Mutating a nanobody against an NlpC/P60 domain protein

A glutamate on a short strand marks the middle of this binding site, offering both a charged side chain and a backbone available for hydrogen bonding. Phenylalanines, prolines and alanines lie around it. The target is an NlpC/P60 domain-containing protein from Comamonadaceae, and the binder is a nanobody, numbered sequentially along its chain. All structures and outcomes here are computational predictions, judged at the interface, and none is measured.

Target: MKPIDFPTPNPRGWAGLASALGLALLLQGCGTTKPPTSQARPVAQRSEQAVERGRDVALYAMSLLDQGYRWGGRGPATGFDCSGLVVHVFREAAGLDLNGNAAALSRQSRPVQAGALQAGDLLFFNTLGQPNSHVGVYVGQGKFVHAANERSGVRMDRLSDRYYAARFEGAKTMLD

Starting nanobody: EVQLVESGGGLVQAGGSLRLSCVASGISVRYSSLAWYRQPPGNERDWVATINEIGINYADSVKGRFTVSRDNAKNTLYLQMNSLEPEDTATYYCWDWYNDIWGQGTLVTVSS

Co-folded model of the target and the binder:
């Protein structure tokens, strides 16, 4: 029995074929588990439901542009603005109850394979020189929505902007 | 199981060079988001460099002196460190961002 598809690590963003589900039995039968930490495979394809929920997340995040950051979840001491936006967006648009700072969100989500980025994915950055110190919501076309800091609130930036490109760590998803 | 093993650290005089290696298993360095971090004595861990799908990027303090590369056949990430300064003294860590797995670190000491 061979491992399925080593996805040749090709940067292809097709979601959907996973709906075949035909081999789910292979996963069900094996408690190979010693998942000591985050040994999850990067997501390469998404179900139709995950694609649609991702679009809903992205649309909702964009609807918050130019609004001040107002939820009282956390103060400025932890970088709460960026993660507070994500928590709010996923609760409202996807019904997911997330919590914690950017680093905690990174641990709660699954990595996305290079080239498989889609709307609704989370982008992580080391803007403070530390791992996973900033997070935003990818909205397609190389752009993401994030709370840049407490004073500027929610805005859209491009991943190709030199500042963010230099600090980009990778993408993860909550919606696979 | 993902593992990262750093090597190549040691004592070197200022102005010298070292090359650190990070041998990976359980992931492919070709397709991973990997980074070098360093922890100076008594300080927090600082970002040094990242290699990922959009390119290779360096902290300002090492830009022009340090170079990241990889050998896909040996599944190894390298950090070439030139023109070393005493401020570069630290334990250097390789980090797999996808799995949140750190290596054990390798100590670099730069003497004046």
């Amino acid at each position: 029995m061979k491992p399925i598809d080593f996805p040749t690590p090709n940067p292809r963003g097709w979601a959907g074929l996973a709906s075949a589900l035909g081999l789910a039995l292979l996963l069900q039968g094996c408690g190979t588990t010693k998942p000591p930490t985050s040994q999850a495979r990067p997501v390469a394809q998404r179900s139709e439901q995950a694609v649609e929920r991702g679009r809903d997340v992205a649309l909702y995040a964009m609807s918050l542009l130019d609004q001040g950051y107002r939820w009282g979840g956390r103060g400025p001491a932890t970088g709460f603005d960026c993660s507070g936006l994500v928590v709010h967006v996923f609760r409202e648009a996807a019904g997911l109850d997330l919590n914690g700072n950017a680093a905690a969100l990174s641990r709660q989500s699954r990595p996305v394979q290079a080239g498989a980025l889609q709307a609704g994915d989370l982008l992580f950055f080391n803007t403070l020189g530390q791992p996973n110190s900033h997070v935003g919501v990818y909205v397609g076309q190389g752009k993401f929505v994030h709370a840049a800091n407490e004073r500027s609130g929610v805005r859209m930036d491009r991943l190709s902007d030199r500042y963010y490109a230099a600090r980009f760590e990778g993408a993860k998803t909550m919606l696979d | 199981e993902v593992q990262l093993v750093e090597s190549g650290g040691g004592l070197v005089q200022a102005g010298g060079s070292l090359r650190l290696s990070c041998v990976a298993s359980g992931i492919s360095v070709r397709y991973s988001s990997l980074a070098w971090y360093r922890q100076p004595p008594g300080n927090e861990r600082d970002w040094v460099a990242t290699i990922n799908e959009i390119g290779i990027n360096y902290a300002d303090s090492v830009k022009g002196r340090f170079t990241v590369s990889r050998d896909n056949a040996k599944n190894t990430l390298y950090l070439q460190m030139n023109s070393l300064e005493p401020e570069d003294t630290a334990t250097y860590y390789c980090w797999d961002w996808y799995n949140d797995i750190w290596g054990q670190g390798t100590l670099v000491t730069v003497s004046s």

The nanobody's CDR1 and CDR2 loops hydrogen-bond to the target's backbone at Glu169 and Phe168, CDR3 lies across the strand, and framework aromatics surround the target's Pro131. Each design mutates the parent, meaning the best design so far.

The first mutation, D100N, removes the charge from a CDR3 aspartate that only grazes the target's Arg107. Predicted affinity decreases. The asparagine finds no stable partner, the pose shifts, and the binder's Arg45 loses its backbone hydrogen bond to the target's Gln130. The cost may therefore be indirect, arising from how the nanobody sits.

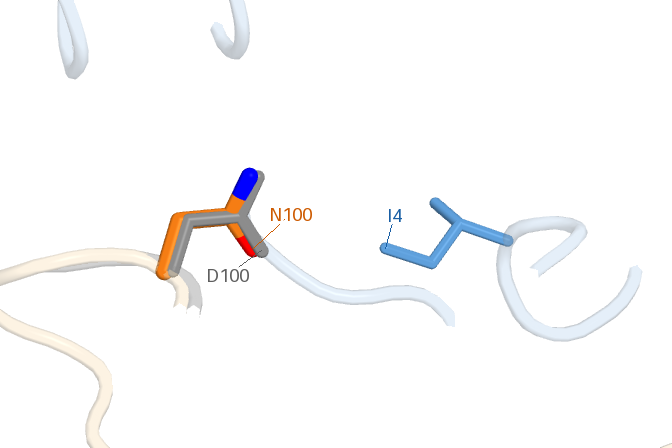
D100N near the target's Ile4, with the old binder overlaid on the new pose; the old side chain is gray, the new one orange and target residues blue. Dashes in these pictures mark polar contacts in a single prediction; the discussion ignores those that don't recur across predictions.

E53Q neutralizes a CDR2 glutamate that rests against the target's Ala114. This is predicted to diminish binding sharply, and the complex can no longer be placed with confidence. The two side chains are nearly the same shape, so charge may matter, though contact with an alanine does not explain why.

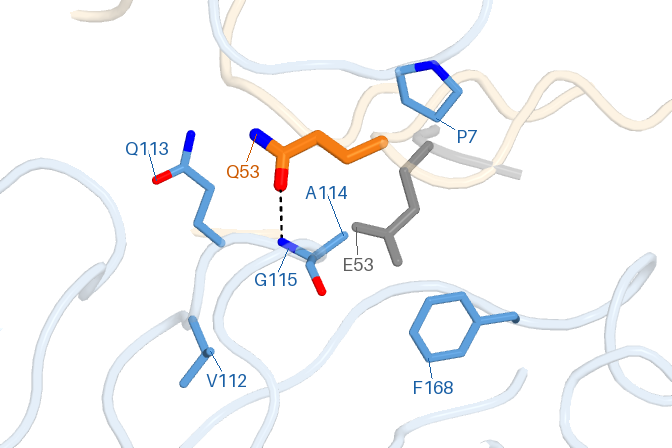
E53Q with target residues including Val112, Ala114 and Phe168.

Next door, I54K puts a lysine in place of an isoleucine that contacts the target's Ala165 and Phe168. The design is predicted to bind worse. Lysine keeps Phe168 but loses Ala165, and a new hydrogen bond from the binder's Tyr37 to the target's Glu169 does not compensate. A charged tip probably suits this nonpolar patch poorly.

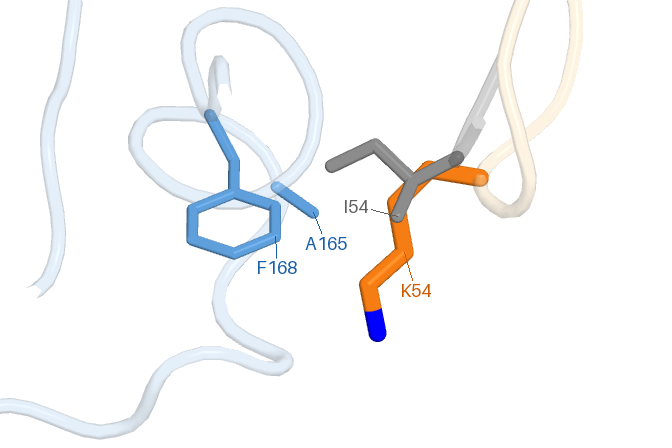
I54K beside the target's Ala165 and Phe168.

W97Y shrinks the CDR3 tryptophan that covers the target's Phe124 and Glu169 through Lys172 while hydrogen-bonding to Asn132. The mutation is expected to reduce affinity. Tyrosine retains most of these partners and adds a hydrogen bond to the target's Ser106, and the binder's Tyr98 gains contacts with the strand. However, position 97 no longer reaches the target's Ala171, and the binder's Arg45 loses its bond to Gln130. The broader tryptophan ring seems worth more than the added hydrogen bonds.

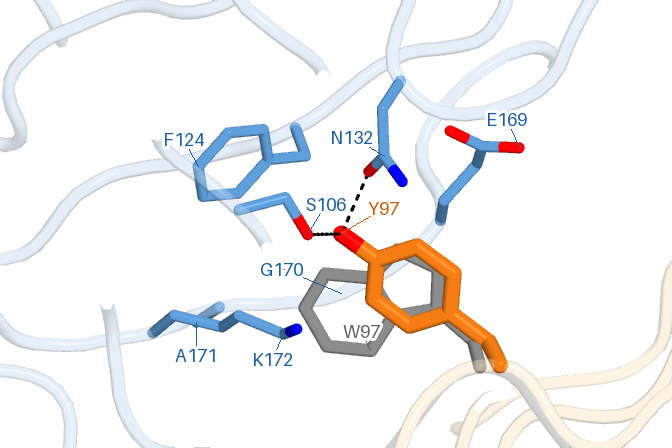
W97Y among the target's Ser106, Phe124, Asn132 and Glu169 through Lys172.

In CDR1, S33K replaces a serine that hydrogen-bonds to the backbone of the target's Glu169. Predicted affinity decreases steeply, and no reliable pose emerges. A lysine near a glutamate looks attractive, but serine's partner is the main chain, and a long side chain probably cannot fit so close.

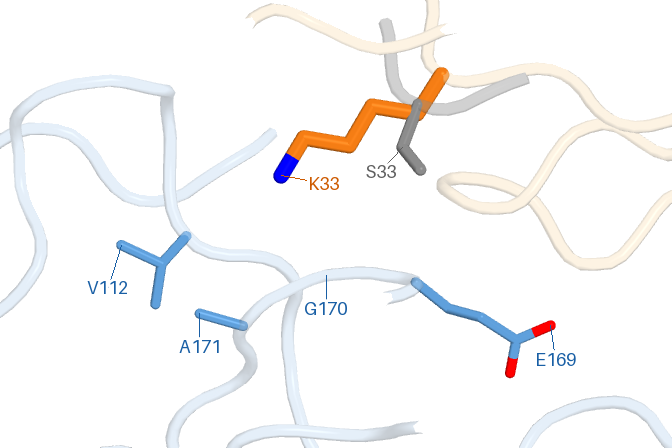
S33K with the target's Val112 and Glu169 through Ala171.

Y98Q removes a CDR3 ring that lies against the target's Pro42 and Pro111. The design is far inferior by the score. Glutamine holds only Pro111. Aromatic faces stack well on proline rings, and a small polar amide is likely a poor substitute.

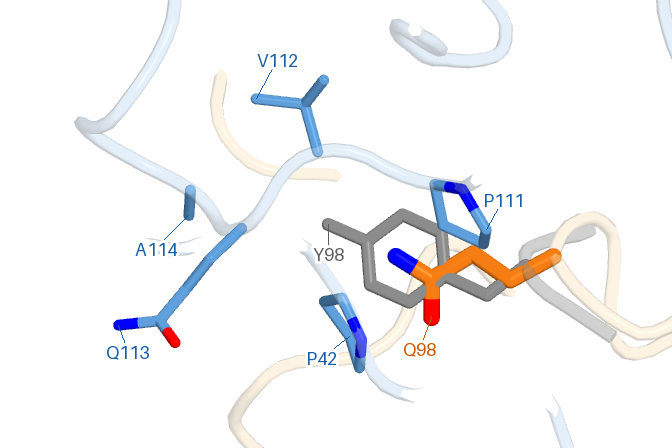
Y98Q with target residues including Pro42 and Pro111.

Y98R offers arginine in place of that same proline-facing tyrosine. It is predicted to diminish binding, though less severely than glutamine. Arginine touches both target prolines, but the pose shifts. Its long chain and flat end may partly imitate the ring without matching its fit.

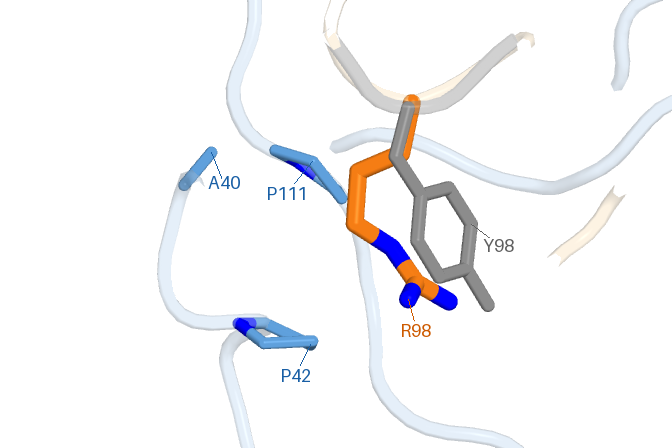
Y98R near the target's Ala40, Pro42 and Pro111, with the old binder overlaid on the new pose.

I54L returns to the isoleucine on the target's Ala165 and Phe168, changing only its branching. This is expected to enhance affinity, and the design becomes the parent. Leucine keeps both contacts and adds the target's Leu159. Branching farther from the backbone apparently lets it cover more of the patch while staying nonpolar, which lysine does not.

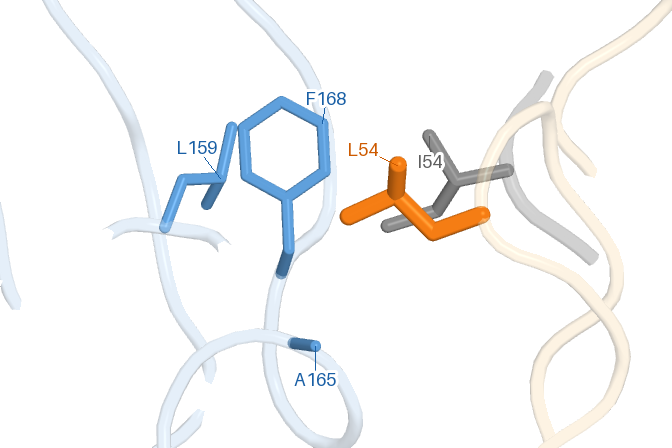
I54L with the target's Leu159, Ala165 and Phe168.

On this parent, S33K again replaces the serine bonded to the backbone of the target's Glu169. The design is predicted to bind much worse. Lysine merely brushes the target's Val112 and Glu169 through Ala171. The binder's Tyr98 gains contact with the target's Pro42, but its Leu54 slips off Leu159. Two parents now suggest that this spot needs a short side chain.

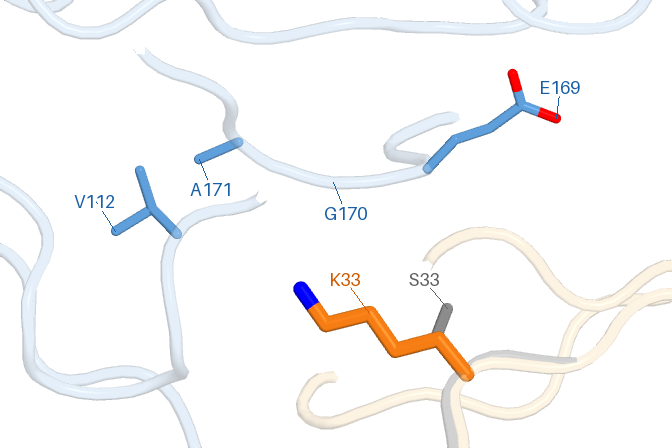
S33K near the target's Val112 and Glu169 through Ala171, with the old binder overlaid on the new pose.

I101Y swaps a CDR3 isoleucine with no lasting target contact for an aromatic. Predicted affinity is essentially unchanged, so the parent stays. Tyrosine also finds no steady partner, and extra bulk presumably has nothing to grip.

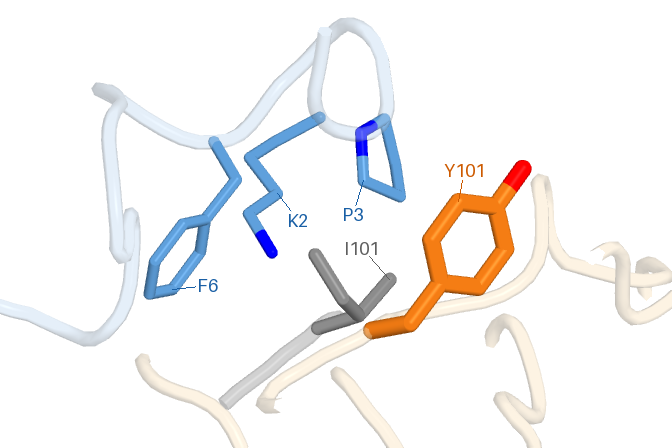
I101Y with the target's Lys2, Pro3 and Phe6.

I56P places proline at a CDR2 position that likewise has no persistent contact. It is predicted to boost binding and is carried forward with I54L. The pose shifts, although proline itself stays off the target. Contacts do not explain the gain, but proline restricts the backbone and may steady the loop carrying the binder's Leu54.

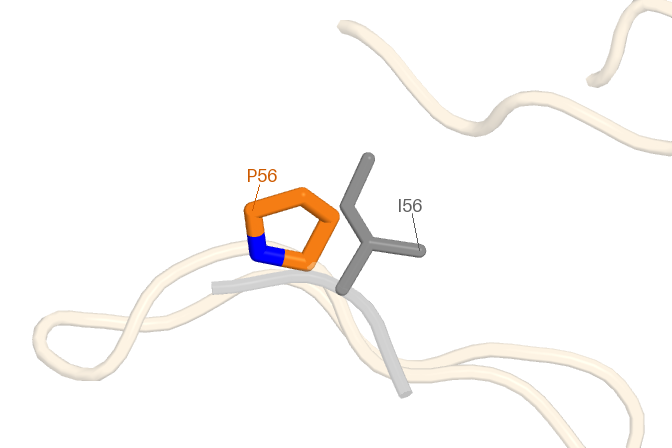
I56P, with no target residue close enough to draw.

D100G strips the side chain from the CDR3 aspartate, which has no stable contact in this parent. Predicted affinity increases, and the mutation joins the parent. Glycine makes no steady contact either, and the binder's Trp95 even loses its contact with the target's Glu169. Since asparagine scored worse here on the starting design, removing the charge is unlikely to be the whole reason. Glycine may permit a more comfortable turn in the loop.

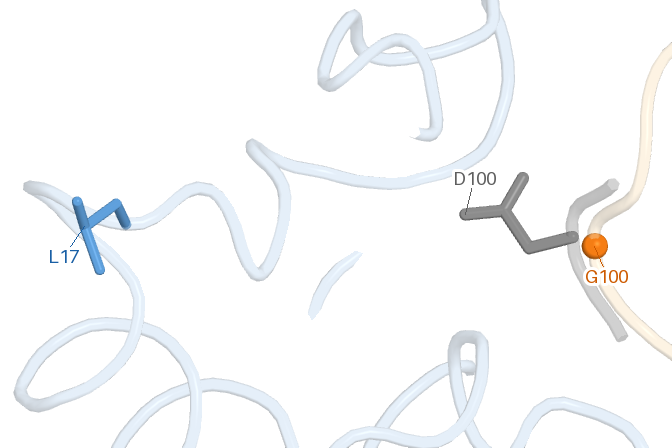
D100G with the target's Leu17.

N99D adds a charge to a CDR3 asparagine that rests on the target's Ser38 and hydrogen-bonds to the backbone of Gln39. This is expected to reduce affinity greatly. Aspartate only skims the target's Gln39 and Ala40. Asparagine can donate a hydrogen bond to a backbone carbonyl and aspartate cannot, which plausibly accounts for the loss.

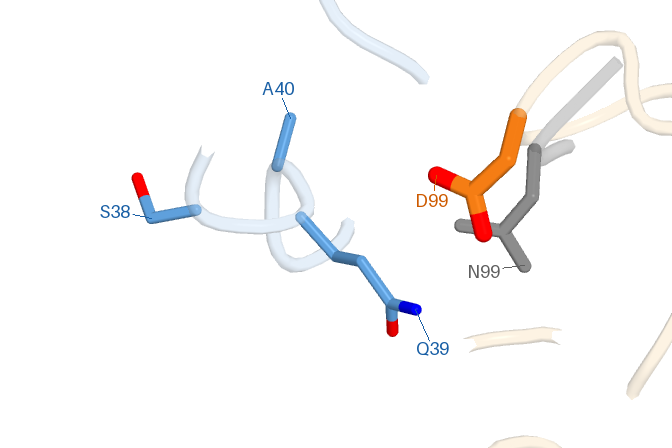
N99D beside the target's Ser38, Gln39 and Ala40.

V29I slightly enlarges a CDR1 valine that does not engage the target. The design is level with the parent by the score and is not kept. Isoleucine stays out of contact. The binder's Ser28 and Tyr31 pick up the target's Gln39 and Pro42, respectively, while its Trp47 lets go of Gly129, so the changes may cancel.

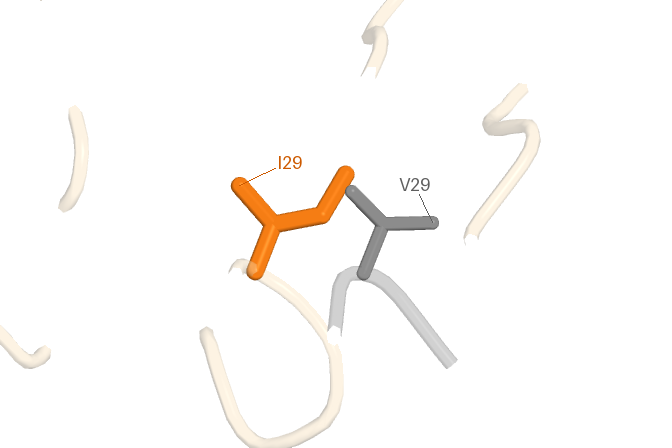
V29I, with no target residue within drawing range.

S32N alters another CDR1 residue without a steady partner. It is predicted to bind about as well, leaving the parent in place. Asparagine forms no lasting contact, suggesting more tolerance here than at the neighboring Ser33.

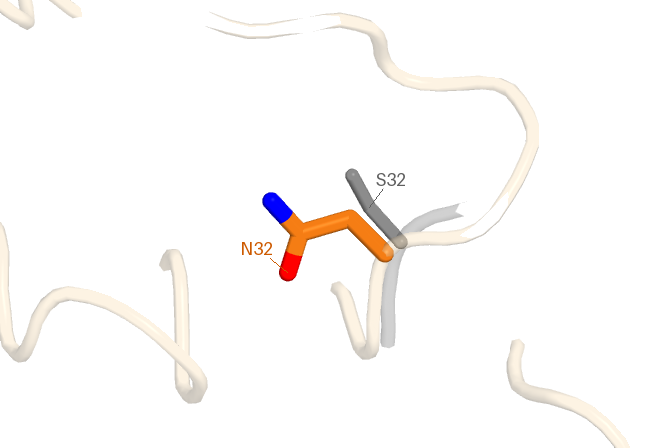
S32N, with no target residue near enough to show.

Y31G deletes a CDR1 ring that has no consistent target contact in the parent. Predicted affinity holds about steady, and the mutation is not retained. The pose shifts and glycine makes no stable contact, so the ring probably contributes little.

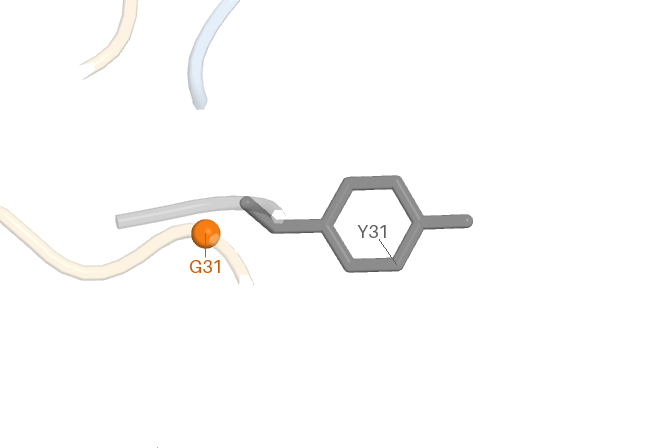
Y31G, with no target residue close enough to appear.

The best design combines I54L, I56P and D100G. It has a confidently modelled interface and is predicted to bind far better than the starting nanobody.

Final nanobody: EVQLVESGGGLVQAGGSLRLSCVASGISVRYSSLAWYRQPPGNERDWVATINELGPNYADSVKGRFTVSRDNAKNTLYLQMNSLEPEDTATYYCWDWYNGIWGQGTLVTVSS

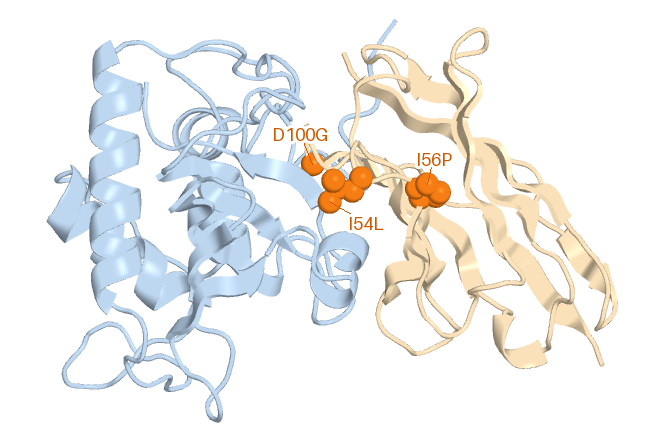
The final complex, with the target pale blue, the binder pale orange and side chains that differ from the start as orange spheres.

Against this target, the predictions favor a broad tryptophan at binder position 97 over the central strand, a tyrosine at 98 against the two prolines, and a leucine at 54 on the patch formed by Leu159, Ala165 and Phe168. They favor a small serine at 33 and an asparagine at 99 for hydrogen bonds to the target's backbone, along with glutamate at 53. The binder's Tyr37, Trp95 and Trp102 around the target's Pro131 also carry the interface, though they remain untested. Proline at 56 and glycine at 100 are favored, perhaps for loop shape, while 29, 31, 32 and 101 tolerate the changes tried. The predictions argue against lysine at 33 or 54, smaller or nonaromatic replacements at 97 and 98, and seemingly mild swaps between acid and amide at 53, 99 and 100.